The target is a ParE-like toxin domain-containing protein from Caudoviricetes.

Target sequence: MKKVKVDNTQLRIHFKAQTKVLDKAIRIVKDYNNGSVRARRLGCGLFSVIDVSHNERIVIKNKTLNLMTHEQYNKFVERR

Starting minibinder sequence: SYRAFIRAIARIAEEYIRRYPGNDEIFFNAMMTLDAADDYLDDEDATEEEEREDAEDILELLRELLA

All structures and outcomes described here are computed predictions of the binding interface, not measurements.

The first candidate, Asn29Arg in the binder's second helix, is predicted to bind far worse than the starting design. Asn29 only grazes target Lys61, and with arginine the binder cannot be placed reliably. A long, positive side chain beside that lysine may be repelled. The starting sequence remains the working design.

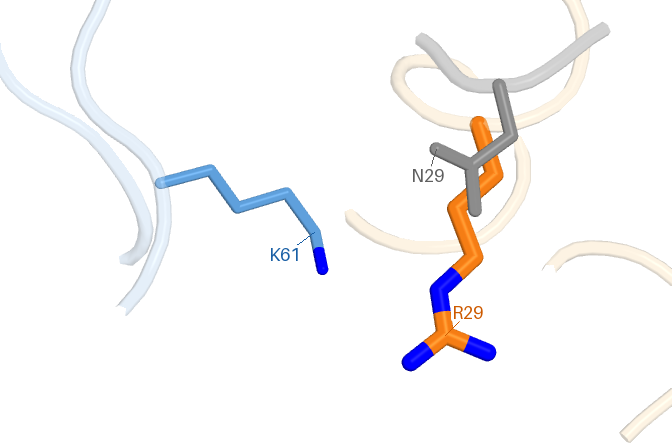
Asn29Arg beside target Lys61, with the old side chain in gray, the new one in orange and the target in blue. Here and below, any dashes link polar atoms that lie close in one sampled model; the text follows the consensus of the predictions, so the two can differ.

Met32Leu+Glu64Ala is expected to reduce affinity sharply and is dropped. Binder Met32, in helix 2, rests against target His14 and Met68, while Glu64, in helix 3, forms a salt bridge with target Arg12. The altered binder has no dependable position on the target, and this candidate alone cannot say which substitution is responsible.

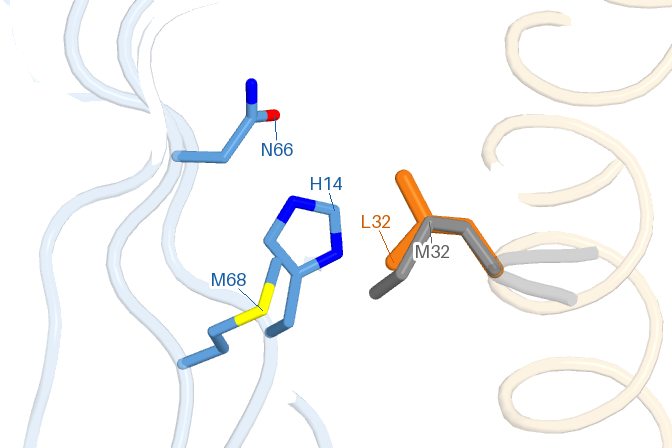
Met32Leu with target His14, Asn66 and Met68.

On its own, Glu64Ala is also predicted to be very harmful. Alanine cannot pair with target Arg12, and the binding mode is again uncertain, suggesting that the starting design leans on this salt bridge. This substitution is enough to account for the previous result, so the effect of Met32Leu is unknown. Glu64 stays.

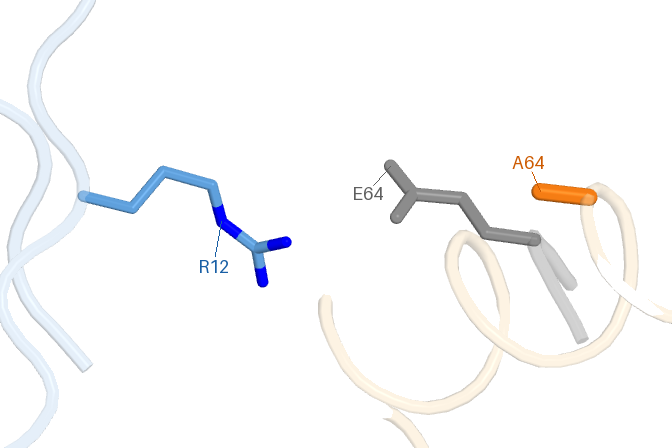
Glu64Ala with target Arg12.

Glu60Leu, one turn earlier in helix 3, is predicted to be harmless but no improvement, and is not kept. Glu60 forms salt bridges with target Lys3 and Arg12, whereas leucine just brushes Arg12. Binder Asp57 picks up a salt bridge to Lys3, which may offset the loss.

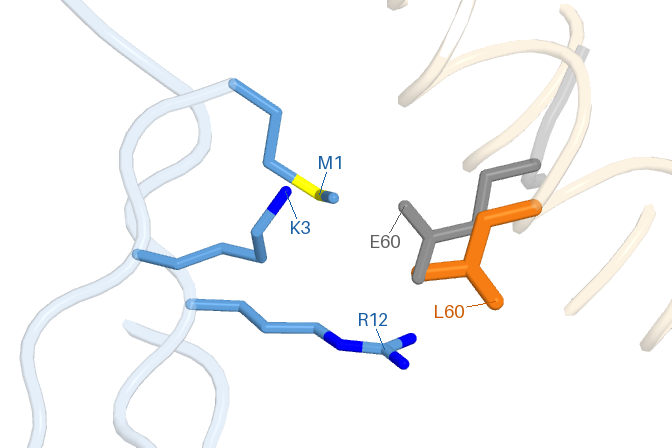
Glu60Leu with target Met1, Lys3 and Arg12.

In helix 2, Asp24Asn is expected to enhance affinity and enters the working design. The aspartate lies against target Phe47 and pairs with target Arg79; the neutral amide hydrogen-bonds to Arg79 instead. The backbone of binder Pro21 also gains a hydrogen bond to that arginine, and binder Glu25 gains a salt bridge to target Lys61, although binder Phe28 loses touch with target Asn66. The benefit may come from these neighboring adjustments as much as from the amide itself.

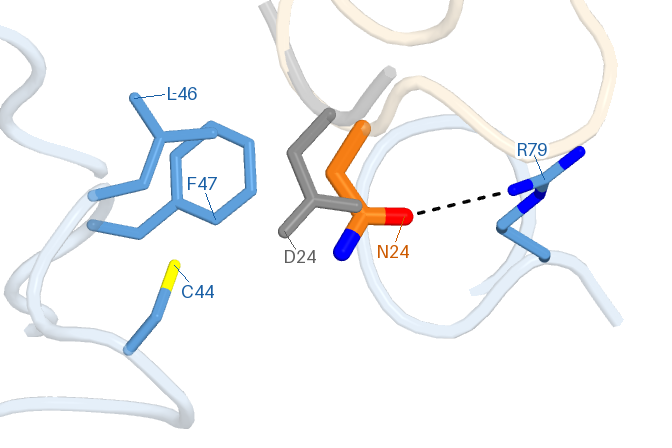
Asp24Asn with target Cys44, Leu46, Phe47 and Arg79.

The candidate carrying Phe27Tyr+Asp35Phe, both in helix 2, is predicted to bind better and becomes the working design. Tyr27 keeps the phenylalanine's packing against target Phe76 and Arg79, reaches Arg80, and adds hydrogen bonds to the target backbone at Lys75 and Phe76, as its hydroxyl allows. Asp35 hydrogen-bonds to target Gln72 and touches Phe76; Phe35 gives up that bond and spreads across target His14, Met68, Gln72 and Phe76. A ring plausibly suits this largely nonpolar patch better than a carboxylate, but the contributions of the two substitutions cannot be separated.

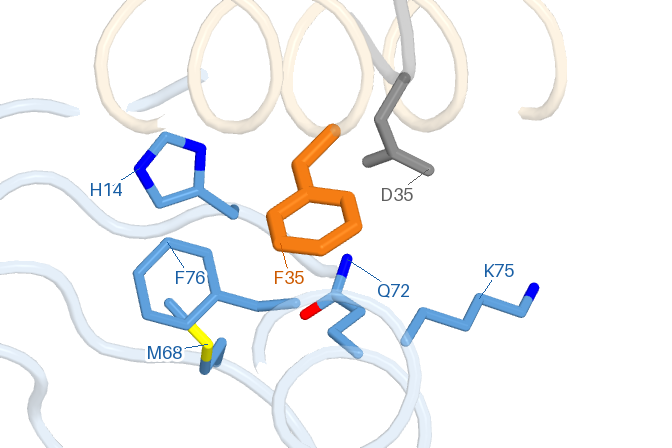
Asp35Phe with target His14, Met68, Gln72, Lys75 and Phe76.

Phe28Tyr, in the same helix, is predicted to be helpful and is carried forward. Either ring sits against target Phe47, Lys61 and Phe76, but tyrosine also hydrogen-bonds to target Asn66. The likely advantage is a polar bond added with the packing preserved. Elsewhere, a few packing contacts lapse, while binder Asp39 gains a salt bridge to target Lys16.

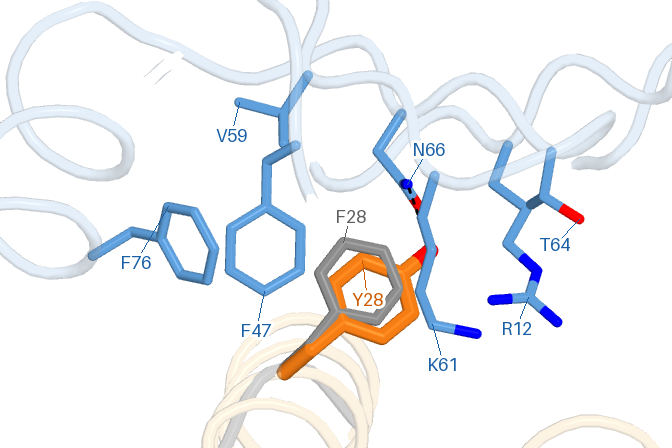
Phe28Tyr among target residues including Phe47, Lys61, Asn66 and Phe76.

With Tyr28Leu, predicted binding is far worse, so the working design keeps its tyrosine. Leucine has neither the ring that meets target Phe47, Lys61 and Phe76 nor the hydroxyl that reaches Asn66. No trustworthy arrangement of the complex emerges, leaving these losses as a plausible explanation only.

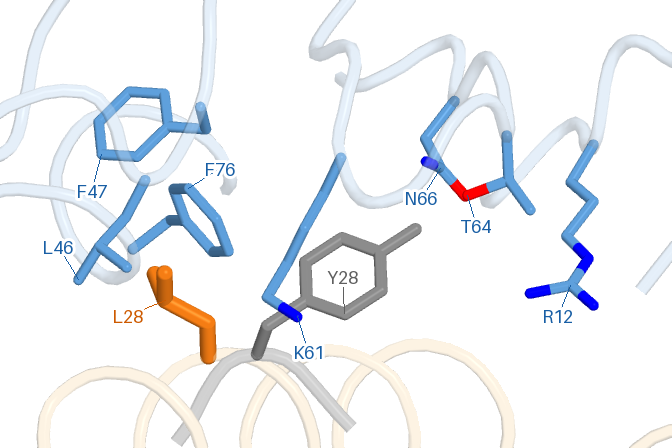
Tyr28Leu among target residues including Phe47, Lys61, Asn66 and Phe76.

Tyr28His is likewise expected to reduce affinity greatly and is set aside. Histidine still touches target Phe47, Lys61 and Phe76 and adds Leu46, but makes no hydrogen bond to Asn66. Binder Tyr27 also shifts, trading its bond to the backbone of target Phe76 for one to Glu78. Because phenylalanine serves at position 28 without the Asn66 bond, the smaller, more polar ring is probably part of the problem.

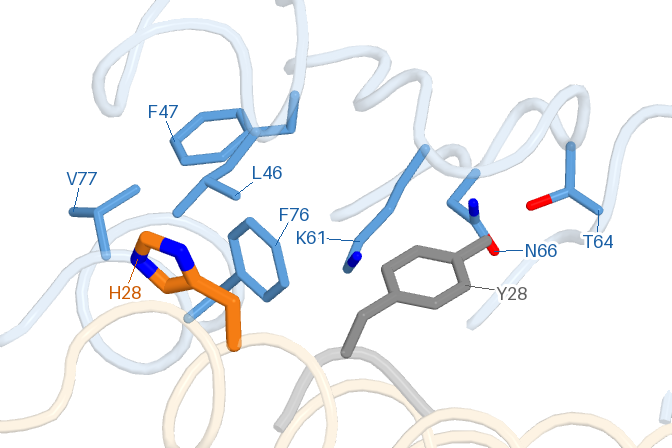
Tyr28His with nearby target residues, including Leu46, Phe47, Lys61, Asn66 and Phe76.

At the neighboring position, Tyr27Trp is predicted to be very harmful, and Tyr27 is retained. Tryptophan lies against target Leu46, Phe47, Phe76 and Arg80, giving up the tyrosine's contact with Arg79 and its hydrogen bonds to the backbone of Lys75 and Phe76. The bulkier ring seems to settle in a different orientation, where extra nonpolar contact does not repay what is lost.

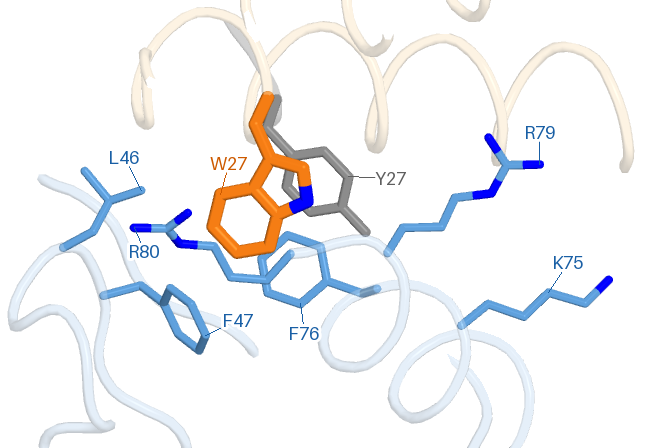
Tyr27Trp with target Leu46, Phe47, Lys75, Phe76, Arg79 and Arg80.

A large drop in affinity is also expected from Phe35Trp, which is not adopted. Phe35 fits against target His14, Met68, Gln72 and Phe76, whereas the tryptophan variant cannot be positioned with confidence. The patch may have too little room for a fused double ring, though there are no reliable contacts to confirm it.

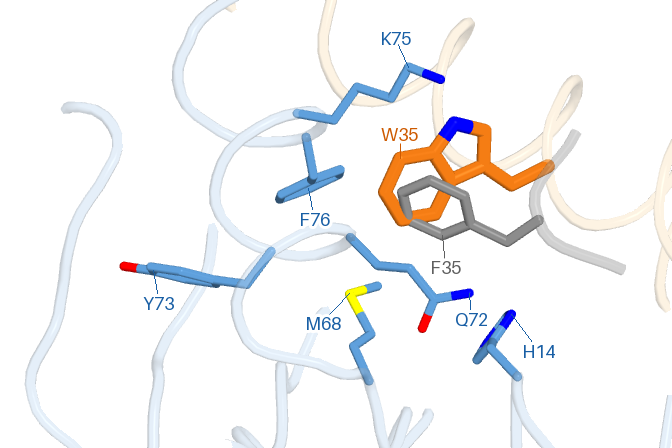
Phe35Trp among target residues including His14, Met68, Gln72 and Phe76.

Asp39Tyr, toward the end of helix 2, is predicted to be helpful and joins the working design. The aspartate touches target His14 and Phe15 and forms a salt bridge with Lys16. Tyrosine surrenders the charge pair but lies against all three residues and extends to target Met1 and Lys2. Broader coverage probably outweighs the lost bridge, especially as binder Asp43 supplies Lys16 with an acidic partner.

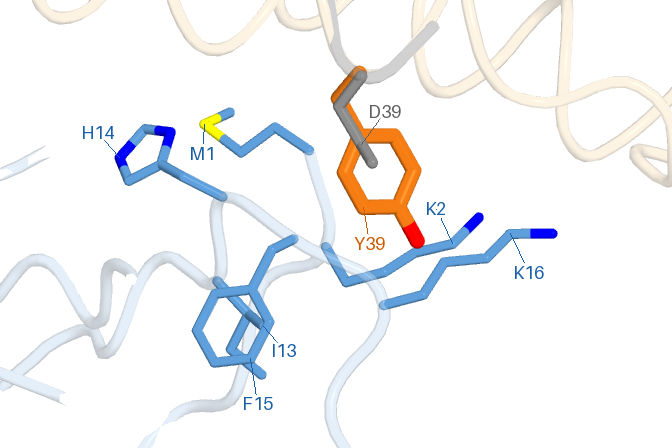
Asp39Tyr with target Met1, Lys2, Ile13, His14, Phe15 and Lys16.

Leu34Tyr leaves predicted binding about the same, and the working design is unchanged. This helix 2 position is peripheral: leucine only skims target Arg79, and tyrosine only skims Lys75, so the ring appears to find little to hold. Some contacts disappear elsewhere, including the salt bridge from binder Glu64 to target Arg12, without evident cost.

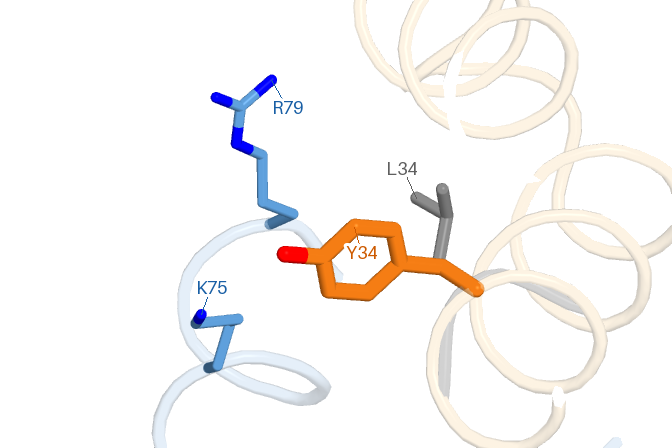
Leu34Tyr with target Lys75 and Arg79.

Tried again with Tyr39 in place, Tyr28Leu is still predicted to bind far worse and is discarded. This time the complex can be modelled: leucine touches target Leu46, Phe47, Lys61 and Phe76 but cannot hydrogen-bond to Asn66. As with histidine, binder Tyr27 loses its bond to the backbone of target Phe76. Touching the same residues is evidently not enough, and the Tyr28 ring may also help seat its neighbor.

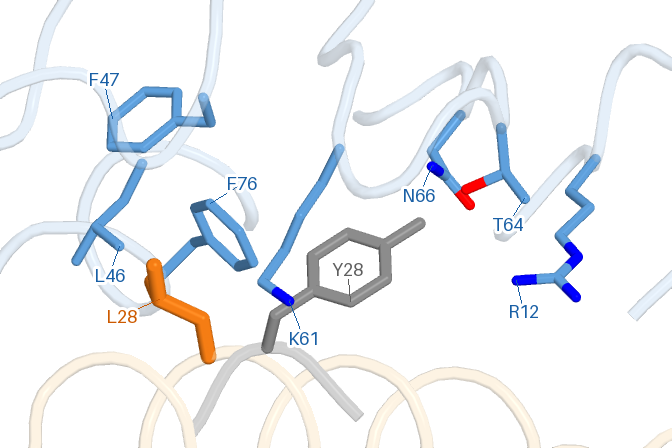
Tyr28Leu with surrounding target residues, including Leu46, Phe47, Lys61, Asn66 and Phe76.

The charge reversal Glu64Lys in helix 3 is expected to reduce affinity, so glutamate stays. The salt bridge to target Arg12 gives way to two positive charges close together, which presumably repel. The penalty is milder than that of Glu64Ala in the starting design, perhaps because the remodelled helix 2 now carries more of the interface.

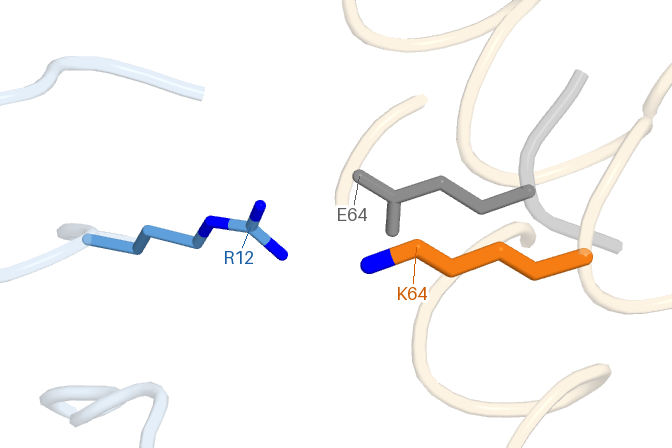
Glu64Lys with target Arg12.

Tyr39Arg is predicted to be harmful and is not kept. Arginine hydrogen-bonds to the target backbone at Ile13 and Phe15 and still rests on Phe15, but loses the tyrosine's contacts with Met1, Lys2, His14 and Lys16. Binder Asp43 also loses its salt bridge to target Lys16. The new bonds apparently cannot make up for reduced packing and a positive charge near the target's lysines.

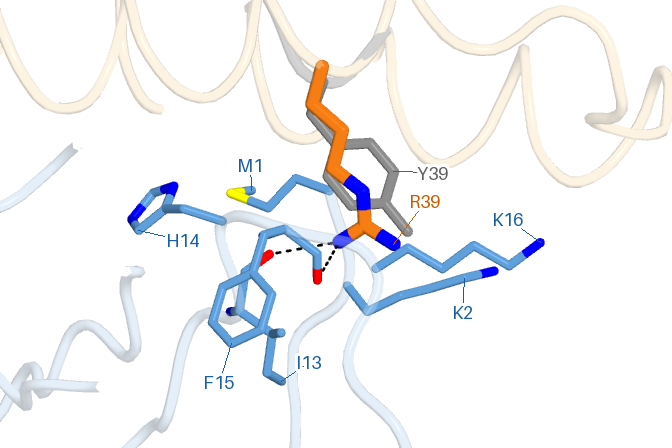
Tyr39Arg with target Met1, Lys2, Ile13, His14, Phe15 and Lys16.

The best design overall carries Asp24Asn+Phe27Tyr+Phe28Tyr+Asp35Phe+Asp39Tyr. It is predicted to bind far better than the starting design, with a confidently modelled interface.

Final sequence: SYRAFIRAIARIAEEYIRRYPGNNEIYYNAMMTLFAADYYLDDEDATEEEEREDAEDILELLRELLA

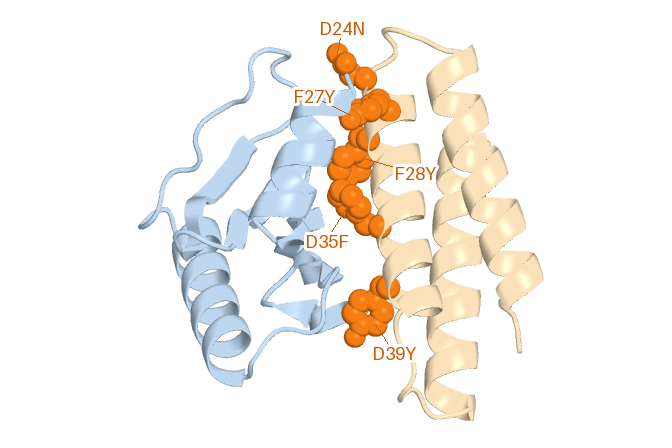
The whole final complex, with the target in pale blue, the binder in pale orange and the side chains that differ from the start as orange spheres.

The predictions favor a binder that presents a row of aromatic side chains along helix 2. Tyrosine suits positions 27 and 28, where it combines ring packing around target Phe76 with hydrogen bonds to the target backbone and Asn66, respectively. Phenylalanine at 35 covers the patch around target His14 and Met68, though its gain is seen only together with Tyr27. Tyrosine at 39 spans the target's N-terminus and its His14 to Lys16 loop. Binder Met31 and Met32 fill in between the rings, and neutral asparagine is preferred to aspartate at 24.

Around this core, the predictions favor acidic residues facing the target's positive charges, most clearly binder Glu64 opposite Arg12. In the final model, binder Glu25 also pairs with target Lys61, Asp43 and Asp45 with Lys16, Asp54 with Lys2, and Asp57 with Lys3, although none of these is tested by substitution. Binder positions 34 and 60 tolerate the changes tried without benefit. The choices to avoid, on these predictions, are tryptophan at 27 or 35, smaller side chains such as leucine or histidine at 28, alanine at 64, and positive charge at 29, 39 or 64.